The target is a transcriptional regulator of the ArsR family, from Bacillales.

Target sequence (possibly one domain of the protein): MENFECRNTEVVLEKFQVVTPIFQALGDENRQQIIMLLLESKQMNVTQITDKMEISRPAVSHHLKILRQAELIVSDRHGKEIFYSIIAGEFLKQVKDLLQAIESNY

Starting nanobody, numbered sequentially rather than by an antibody scheme: EVQLVESGGGQVETGGSLRLSCQASGSVSDIEAYAWFRQRPGKEREFVATIDLDDDKITYGSSVKGRFTISRDNAKSTVYLQMNSLKPEDTAVYYCYAMEGDDESWGQGTQVTVSS

The predicted pose of the binder on its target:
């Protein structure tokens, strides 16, 4: 198996780079808690999330922005309020692609 | 649309005090809360203090509670952070924040350096 040359490790590195923003976004206890809340509920707005957390509404709003920028959640505006829900499919595919790349080089 | 400009940062010795100011302009009547965040070297921005404009409820981060005080002057559209008993771990860029519904606005940040 001669696939351990620089070219093969570059593919693995590329897959790591694709998933890095996801892991960075999930590497915070408050953002993990938000994800858990959204897994339990189909959607929640900032007030509903804040009511179940020990941090302020501005801090929750900032965390939601980080999760949205990492494409882990989507927002849906209902009038003045914005509701958030999980998108799992794309991030799962990206993690699976990383795992397959690692297995192919092992 | 809200614009925020911080001032009052600087260098101070451990145990000292500093007062940050943040002046808001633009659509300030729609602001629902002001807050201060900070970003320590190599860290994410973290919550410091907030004041809700509907009921004046104030909340502090645990590491600054009892030492920092948030306040506002509605006539000047200005929010303040009085920082007392400063420690080296308070060294950070401090950011003013305004919340309008689910929208947020940030200032450019002001450096606070606490020397031992």
């Amino acid at each position: 198996m001669e696939n351990f040359e620089c070219r093969n490790t570059e593919v693995v590195l590329e897959k790591f780079q694709v998933v890095t923003p996801i892991f960075q976004a999930l590497g915070d206890e408050n953002r993990q808690q938000i994800i858990m809340l959204l897994l339990e509920s189909k959607q929640m707005n900032v007030t509903q999330i804040t009511d179940k957390m020990e941090i302020s509404r501005p801090a929750v709003s900032h965390h939601l922005k980080i999760l949205r920028q990492a494409e882990l959640i989507v927002s849906d505006r209902h009038g003045k309020e914005i509701f958030y829900s999980i998108i799992a499919g794309e991030f799962l595919k990206q993690v699976k692609d990383l795992l397959q790349a690692i297995e192919s080089n092992y | 649309e809200v614009q925020l400009v911080e001032s009052g940062g600087g260098q101070v010795e451990t145990g000292g005090s500093l007062r940050l100011s943040c002046q808001a302009s633009g659509s300030v009547s729609d602001i629902e809360a002001y807050a201060w965040f900070r970003q320590r070297p190599g860290k994410e921005r973290e919550f410091v203090a907030t004041i809700d404009l509907d009921d004046d409820k104030i909340t502090y981060g645990s590491s600054v509670k009892g030492r920092f005080t948030i306040s506002r002057d509605n006539a000047k559209s200005t929010v303040y952070l009085q920082m007392n008993s400063l420690k080296p771990e308070d060294t950070a860029v401090y950011y003013c924040y305004a919340m309008e519904g689910d929208d947020e606005s940030w200032g450019q940040g002001t450096q606070v350096t606490v020397s031992s």

All structures and binding changes here were computed, not measured, and reflect how a model rated each mutant's interface.

## Mutant 1: Y97I and D102K

Both mutations lay in the binder's CDR3. Y97 packed against the target's P58, while D102 formed a salt bridge with the target's R57, rested on I82 and hydrogen-bonded to its backbone. Given this pair, the model expected weaker binding, so the starting design remained the template, the best design so far.

The mutant had no reliable pose. Losing the aromatic ring or placing a positive charge near R57 could each have been responsible.

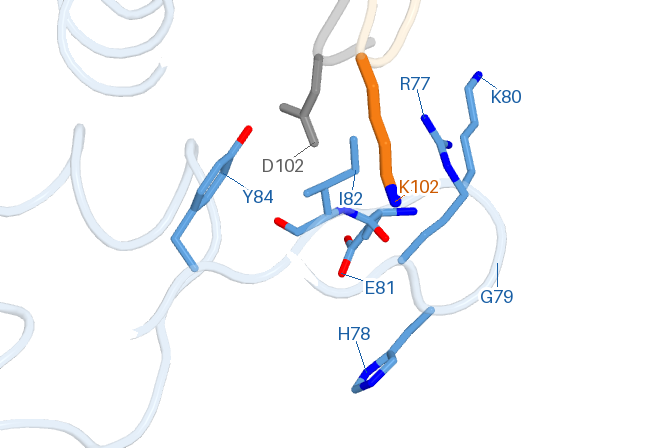
D102K overlaid on the template's pose near the target's R77, K80, E81 and I82, with the old side chain gray, the new one orange and target residues blue. Each close-up shows one of several predicted models, with close polar atoms joined by dashes; the description keeps to bonds found in a majority of the models.

## Mutant 2: Y97E

Here the binder's Y97, which lay against P58 in a target helix, became glutamate. The predicted outcome was a less stable complex, and the template was kept.

The model could not place this mutant with confidence. Proline offers a nonpolar surface, which a charged carboxylate probably covered less well than a ring did.

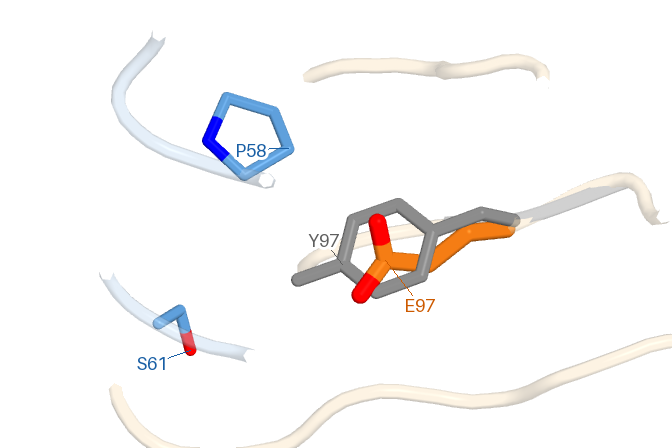
Y97E overlaid on the template's pose, beside the target's P58 and S61.

## Mutant 3: T50F

T50, in the binder's CDR2, only grazed the target's S56 and P58. Replacing it with phenylalanine brought a predicted loss of affinity, and the mutation was dropped.

No dependable pose emerged. A light contact need not mean spare room, and the ring may have been too large for the gap.

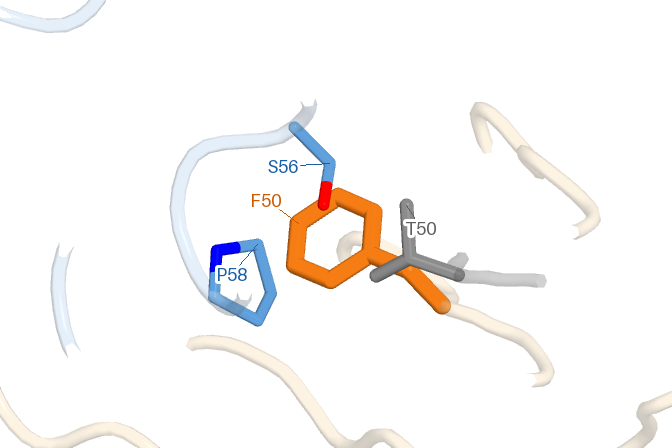
T50F with the target's S56 and P58.

## Mutant 4: Y97K and D103Y

In CDR3, Y97 rested on the target's P58, and D103 just brushed the target's R77. With lysine and tyrosine in their places, the model expected diminished binding, so the template stood.

The pose was again uncertain. Lysine, like glutamate, may have been a poor cover for the proline, but the effect of D103Y could not be separated out.

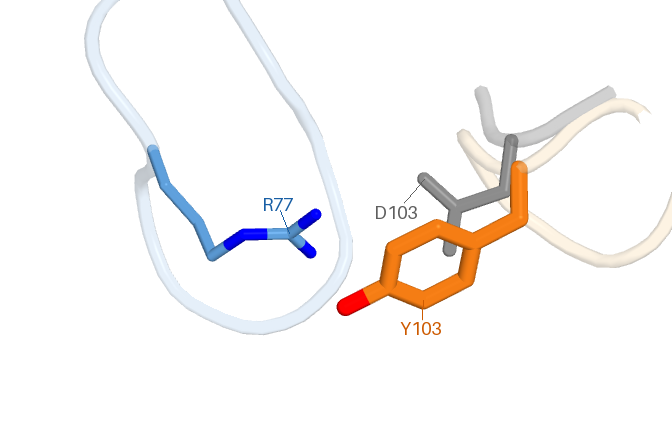
D103Y overlaid on the template's pose, next to the target's R77.

## Mutant 5: D102G

This mutation removed the binder side chain that paired with the target's R57 and engaged I82. The modelled complex was about as stable as before, and the template did not change.

G102 kept only a faint contact with I82. The aspartate's interactions were apparently dispensable in this template, or else glycine's flexibility made up for them.

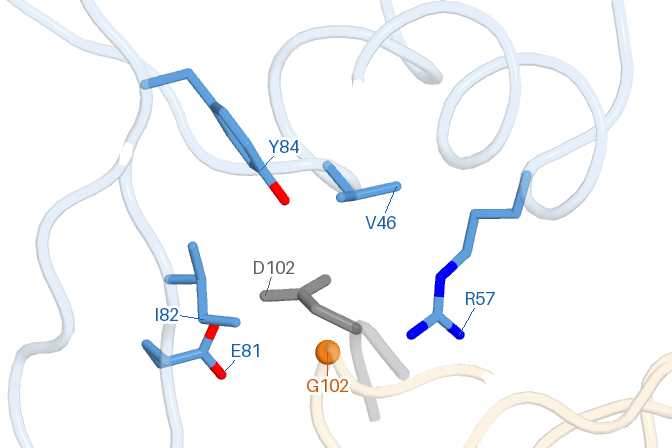
D102G among the target's V46, R57, E81, I82 and Y84.

## Mutant 6: D103I

The binder's D103, in marginal contact with R77 on a target strand, became isoleucine. The mutant showed a large gain in predicted affinity and became the template.

I103 packed against the target's I82, and the binder's E100 came to rest on the target's K80. A branched hydrocarbon probably suited this spot because it could bury nonpolar surface on I82, whereas the aspartate had made little use of its charge.

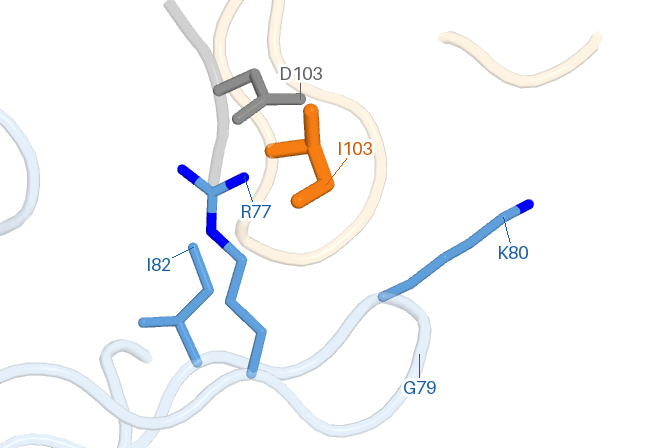
D103I with the target's R77, G79, K80 and I82.

## Mutant 7: Y97F

In the new template, the binder's Y97 packed on the target's P58 and hydrogen-bonded to S61. Given phenylalanine, which lacks the hydroxyl, the model expected improved binding. Y97F was carried forward alongside D103I.

The ring stayed on P58. The binder's M99 and E104 now packed against S61, while E100 lost its contact with K80. The ring thus seemed to be the useful part of tyrosine, and removing the hydroxyl may have let its neighbours settle closer to the helix.

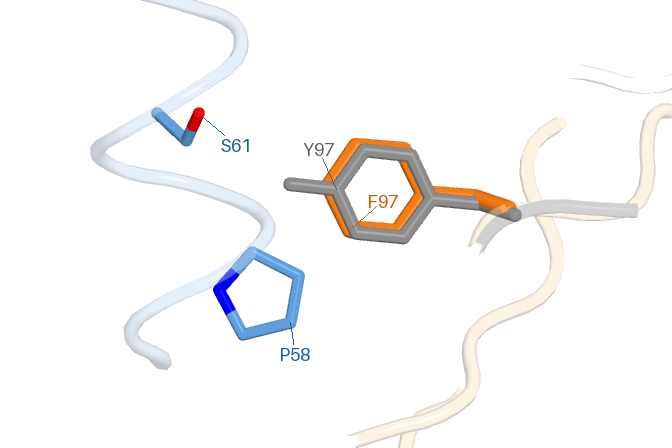
Y97F beside the target's P58 and S61.

## Mutant 8: A33D and E104D

A33, in the binder's CDR1, scarcely reached the target's P58. E104, in CDR3, lay against the target's S61 and hydrogen-bonded to it. Changing both to aspartate was predicted to stabilize the complex, and this mutant became the template.

D33 formed a salt bridge with R57 and packed on P58, and D104 paired with K65. The binder's framework residue F47 lost its contact with S56. Short acidic side chains plausibly complemented this positively charged helix, though neither mutation was tried alone.

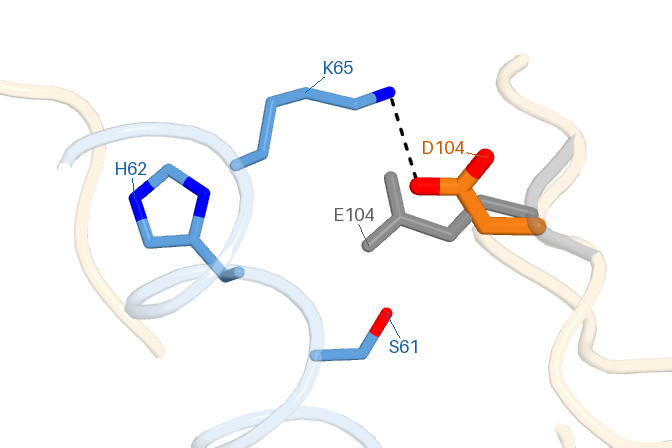
E104D with the target's S61, H62 and K65.

## Mutant 9: D33Y and F97L

The binder's D33 paired with the target's R57, and both D33 and F97 packed on P58. The double mutant lost predicted affinity and was set aside.

Y33 lay against R57 and P58, L97 still touched P58, and the binder's F47 regained S56. However, the salt bridges to R57 from positions 33 and 32 were both gone. Weaker charge pairing, the loss of the flat ring at 97, or both could explain the result.

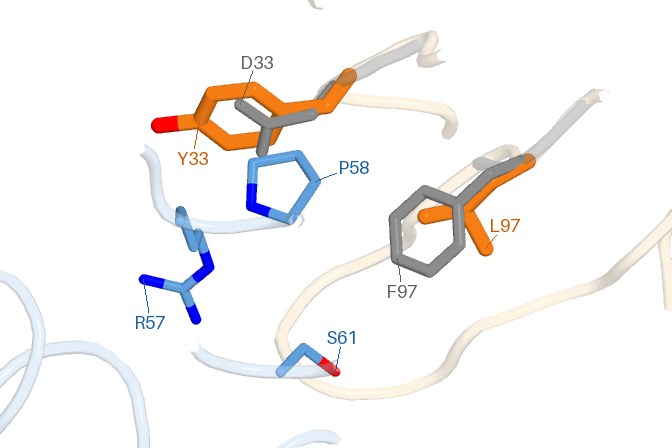
D33Y and F97L with the target's R57, P58 and S61.

## Mutant 10: D52N

D52, in the binder's CDR2, had no lasting contact with the target. Given asparagine there, the model expected essentially unaltered binding, and the template was retained.

N52 made no steady contact either, which probably explains why removing the charge mattered so little.

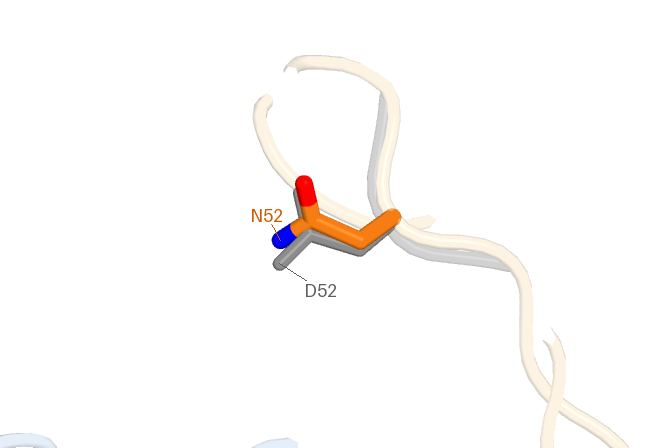
D52N, with no target residue near enough to be drawn.

## Mutant 11: E32D

E32, in the binder's CDR1, formed a salt bridge with the target's R57. Shortening it to aspartate left the predicted stability about the same, so the template kept E32.

D32 barely reached R57. The bridge may have been partly redundant, since the template's D33 and D102 also paired with that arginine.

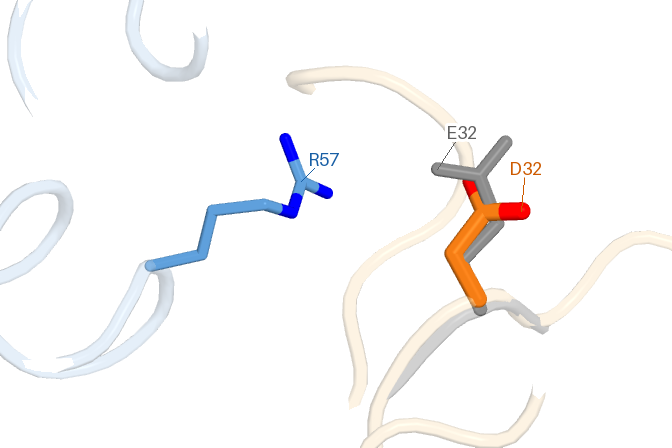
E32D and the target's R57.

## Mutant 12: E32I and A35M

These CDR1 mutations replaced E32, a partner of the target's R57, and A35, which sat against P58. Predicted affinity fell sharply, and neither was kept.

The model found no convincing pose. Since weakening the E32 bridge had been tolerated, crowding of P58 by methionine was a plausible cause, although E32I also removed a negative charge.

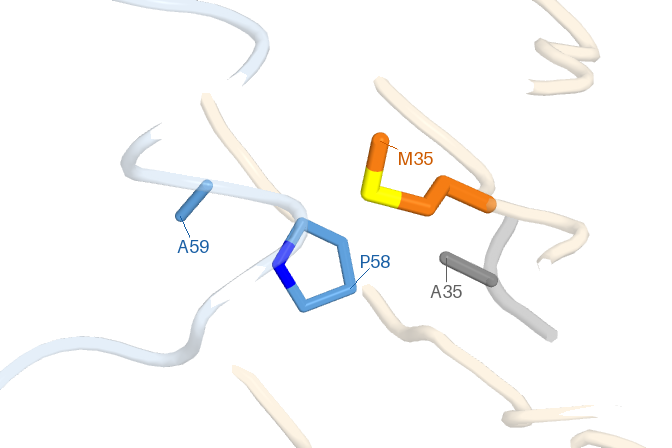
A35M near the target's P58 and A59.

## Mutant 13: D102L and D104Q

By now the binder's D102 nestled against the target's V46, E81 and I82, paired with R57, and hydrogen-bonded to the backbone of K80 and I82. D104 paired with the target's K65. Given leucine and glutamine at these positions, the model expected much weaker binding, and the template stayed.

No trustworthy pose was obtained. Both changes removed acids that faced basic residues, and leucine may also have fitted poorly, so the cause could not be assigned.

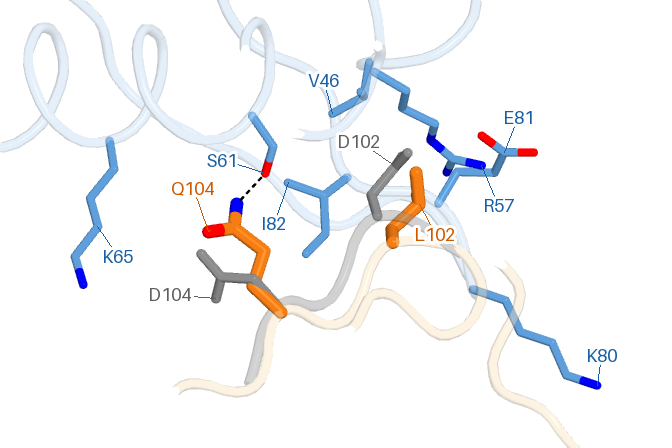
D102L and D104Q with the target's V46, R57, K65, K80, E81 and I82.

## Mutant 14: A35M and T50S

The binder's A35 packed on the target's P58, and T50 lightly touched S56 and P58. The two mutations together were predicted to destabilize the complex severely and were discarded.

The binding pose was unresolved. A35M had now accompanied a large loss with different partner mutations, which made it a likelier cause than the modest T50S change, without proving it.

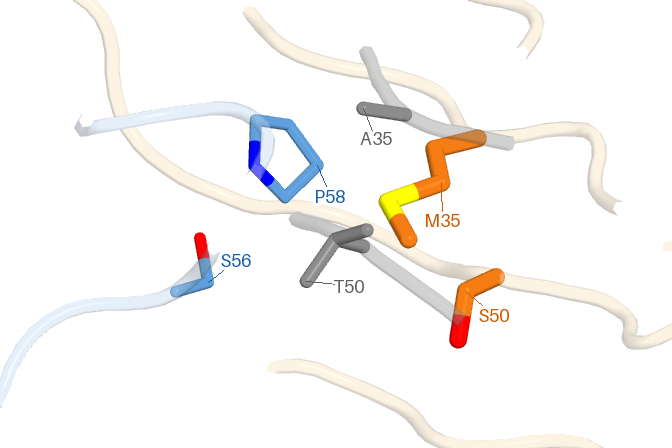
A35M and T50S beside the target's S56 and P58.

## Mutant 15: I31V

I31, in the binder's CDR1, made no persistent contact with the target. The valine mutant roughly matched the template in predicted affinity and was not adopted.

V31 also stayed clear of the target, so trimming one carbon presumably left the interface undisturbed.

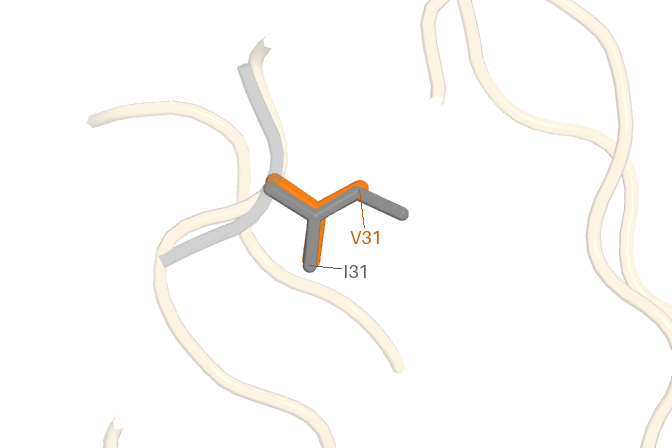
I31V, with no target residue in drawing range.

## Mutant 16: D102F

This mutation put phenylalanine in place of the binder's D102, which lay among the target's V46, R57, K80, E81 and I82. The model expected greatly diminished binding, and the template was unchanged.

F102 packed on K80, E81 and I82, but the salt bridge and hydrogen bonds at this position disappeared. Elsewhere, the binder's D30 lost its bridge to K80, M99 left P58, and I103 left R77. Because glycine had been tolerated, albeit in an earlier template, bulk that displaced the loop seemed a better explanation than lost charge alone.

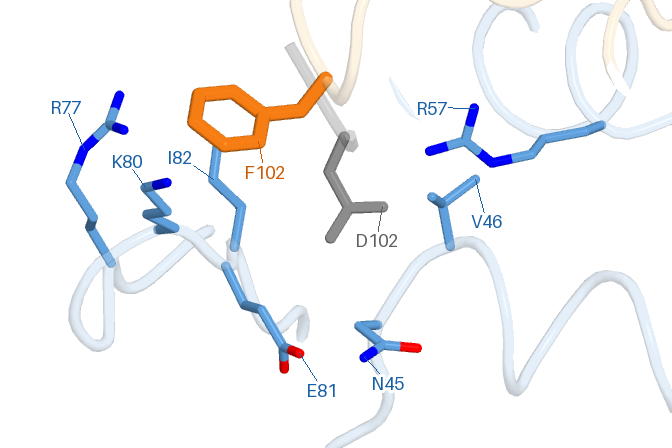
D102F among the target's V46, R57, R77, K80, E81 and I82.

## Mutant 17: A35E

The binder's A35, resting on the target's P58, became glutamate. The predicted outcome was a far less stable complex, so alanine stayed.

The model gave no confident placement. Together with the methionine mutants, this suggested that there was little room for a long side chain here, and burying a charge against proline would have added to the cost.

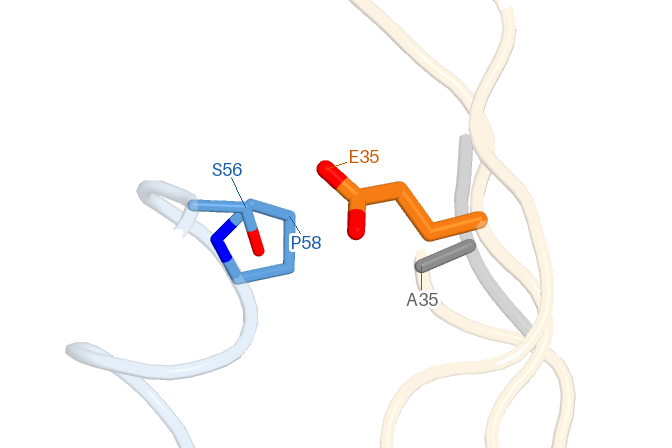
A35E with the target's S56 and P58.

## Mutant 18: M99Y

M99, in the binder's CDR3, packed against the target's V46, R57, P58 and S61. The tyrosine mutant showed a large loss of predicted affinity and was not carried forward.

Y99 retained only R57 and S61. The binder's F47 and T50 gained contact with S56, and D52 paired with R57. However, D30 lost its bridge to K80, and the binder's R45 and G101 lost backbone hydrogen bonds to H62 and R57, respectively. A rigid ring probably could not follow the surface as flexible methionine had, and so shifted the binder.

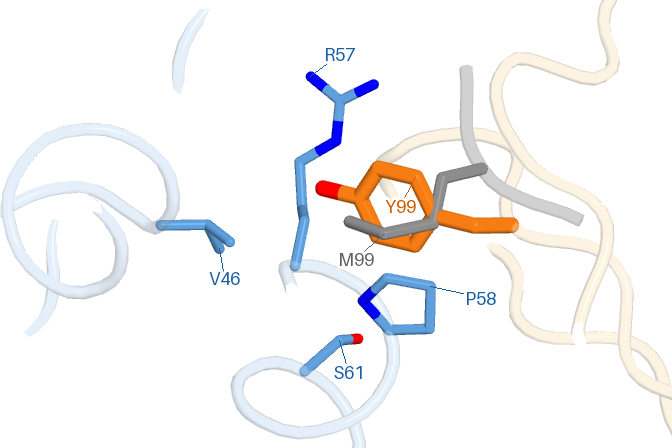
M99Y with the target's V46, R57, P58 and S61.

## The final design

Mutant 8 was the best overall, carrying A33D, Y97F, D103I and E104D. Its interface was modelled with confidence, and its predicted binding was far better than that of the starting design.

Final sequence: EVQLVESGGGQVETGGSLRLSCQASGSVSDIEDYAWFRQRPGKEREFVATIDLDDDKITYGSSVKGRFTISRDNAKSTVYLQMNSLKPEDTAVYYCFAMEGDIDSWGQGTQVTVSS

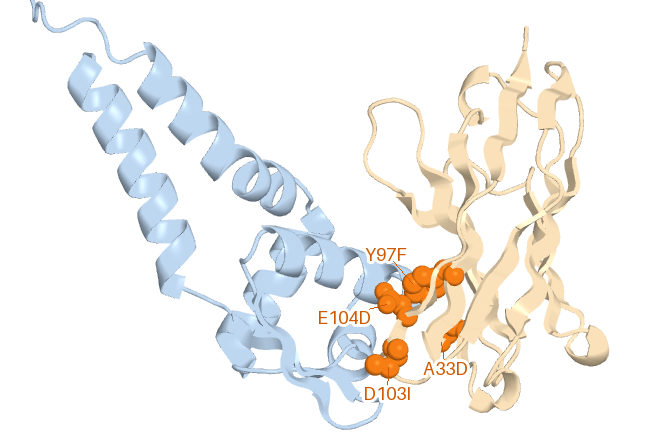
The final complex, with the target pale blue, the binder pale orange and side chains that differ from the start as orange spheres.

## What this target wants

The predictions favored a close, largely nonpolar fit around the target's P58: a small alanine at binder position 35, phenylalanine at 97 and flexible methionine at 99. The framework's F37 and F47 also lay against this helix, though neither was varied. At 103, isoleucine gave the largest predicted gain from a single mutation, and in the final design it packed on the target's R77, K80 and I82.

Around these contacts, the model favored acids facing the target's basic residues. The binder's E32, D33 and D102 met R57, D104 met K65, D30 met K80, and E44 met R31. Not every bridge appeared essential, and D33 and D104 were supported only as a pair. Position 102 did best with something small, either aspartate or, in the starting design, glycine.

The predictions argued against long side chains at 35, charged ones at 97, and bulky rings at 50, 99 and 102. Conservative changes at 31 and 52, which made no steady contact with the target, offered no predicted gain.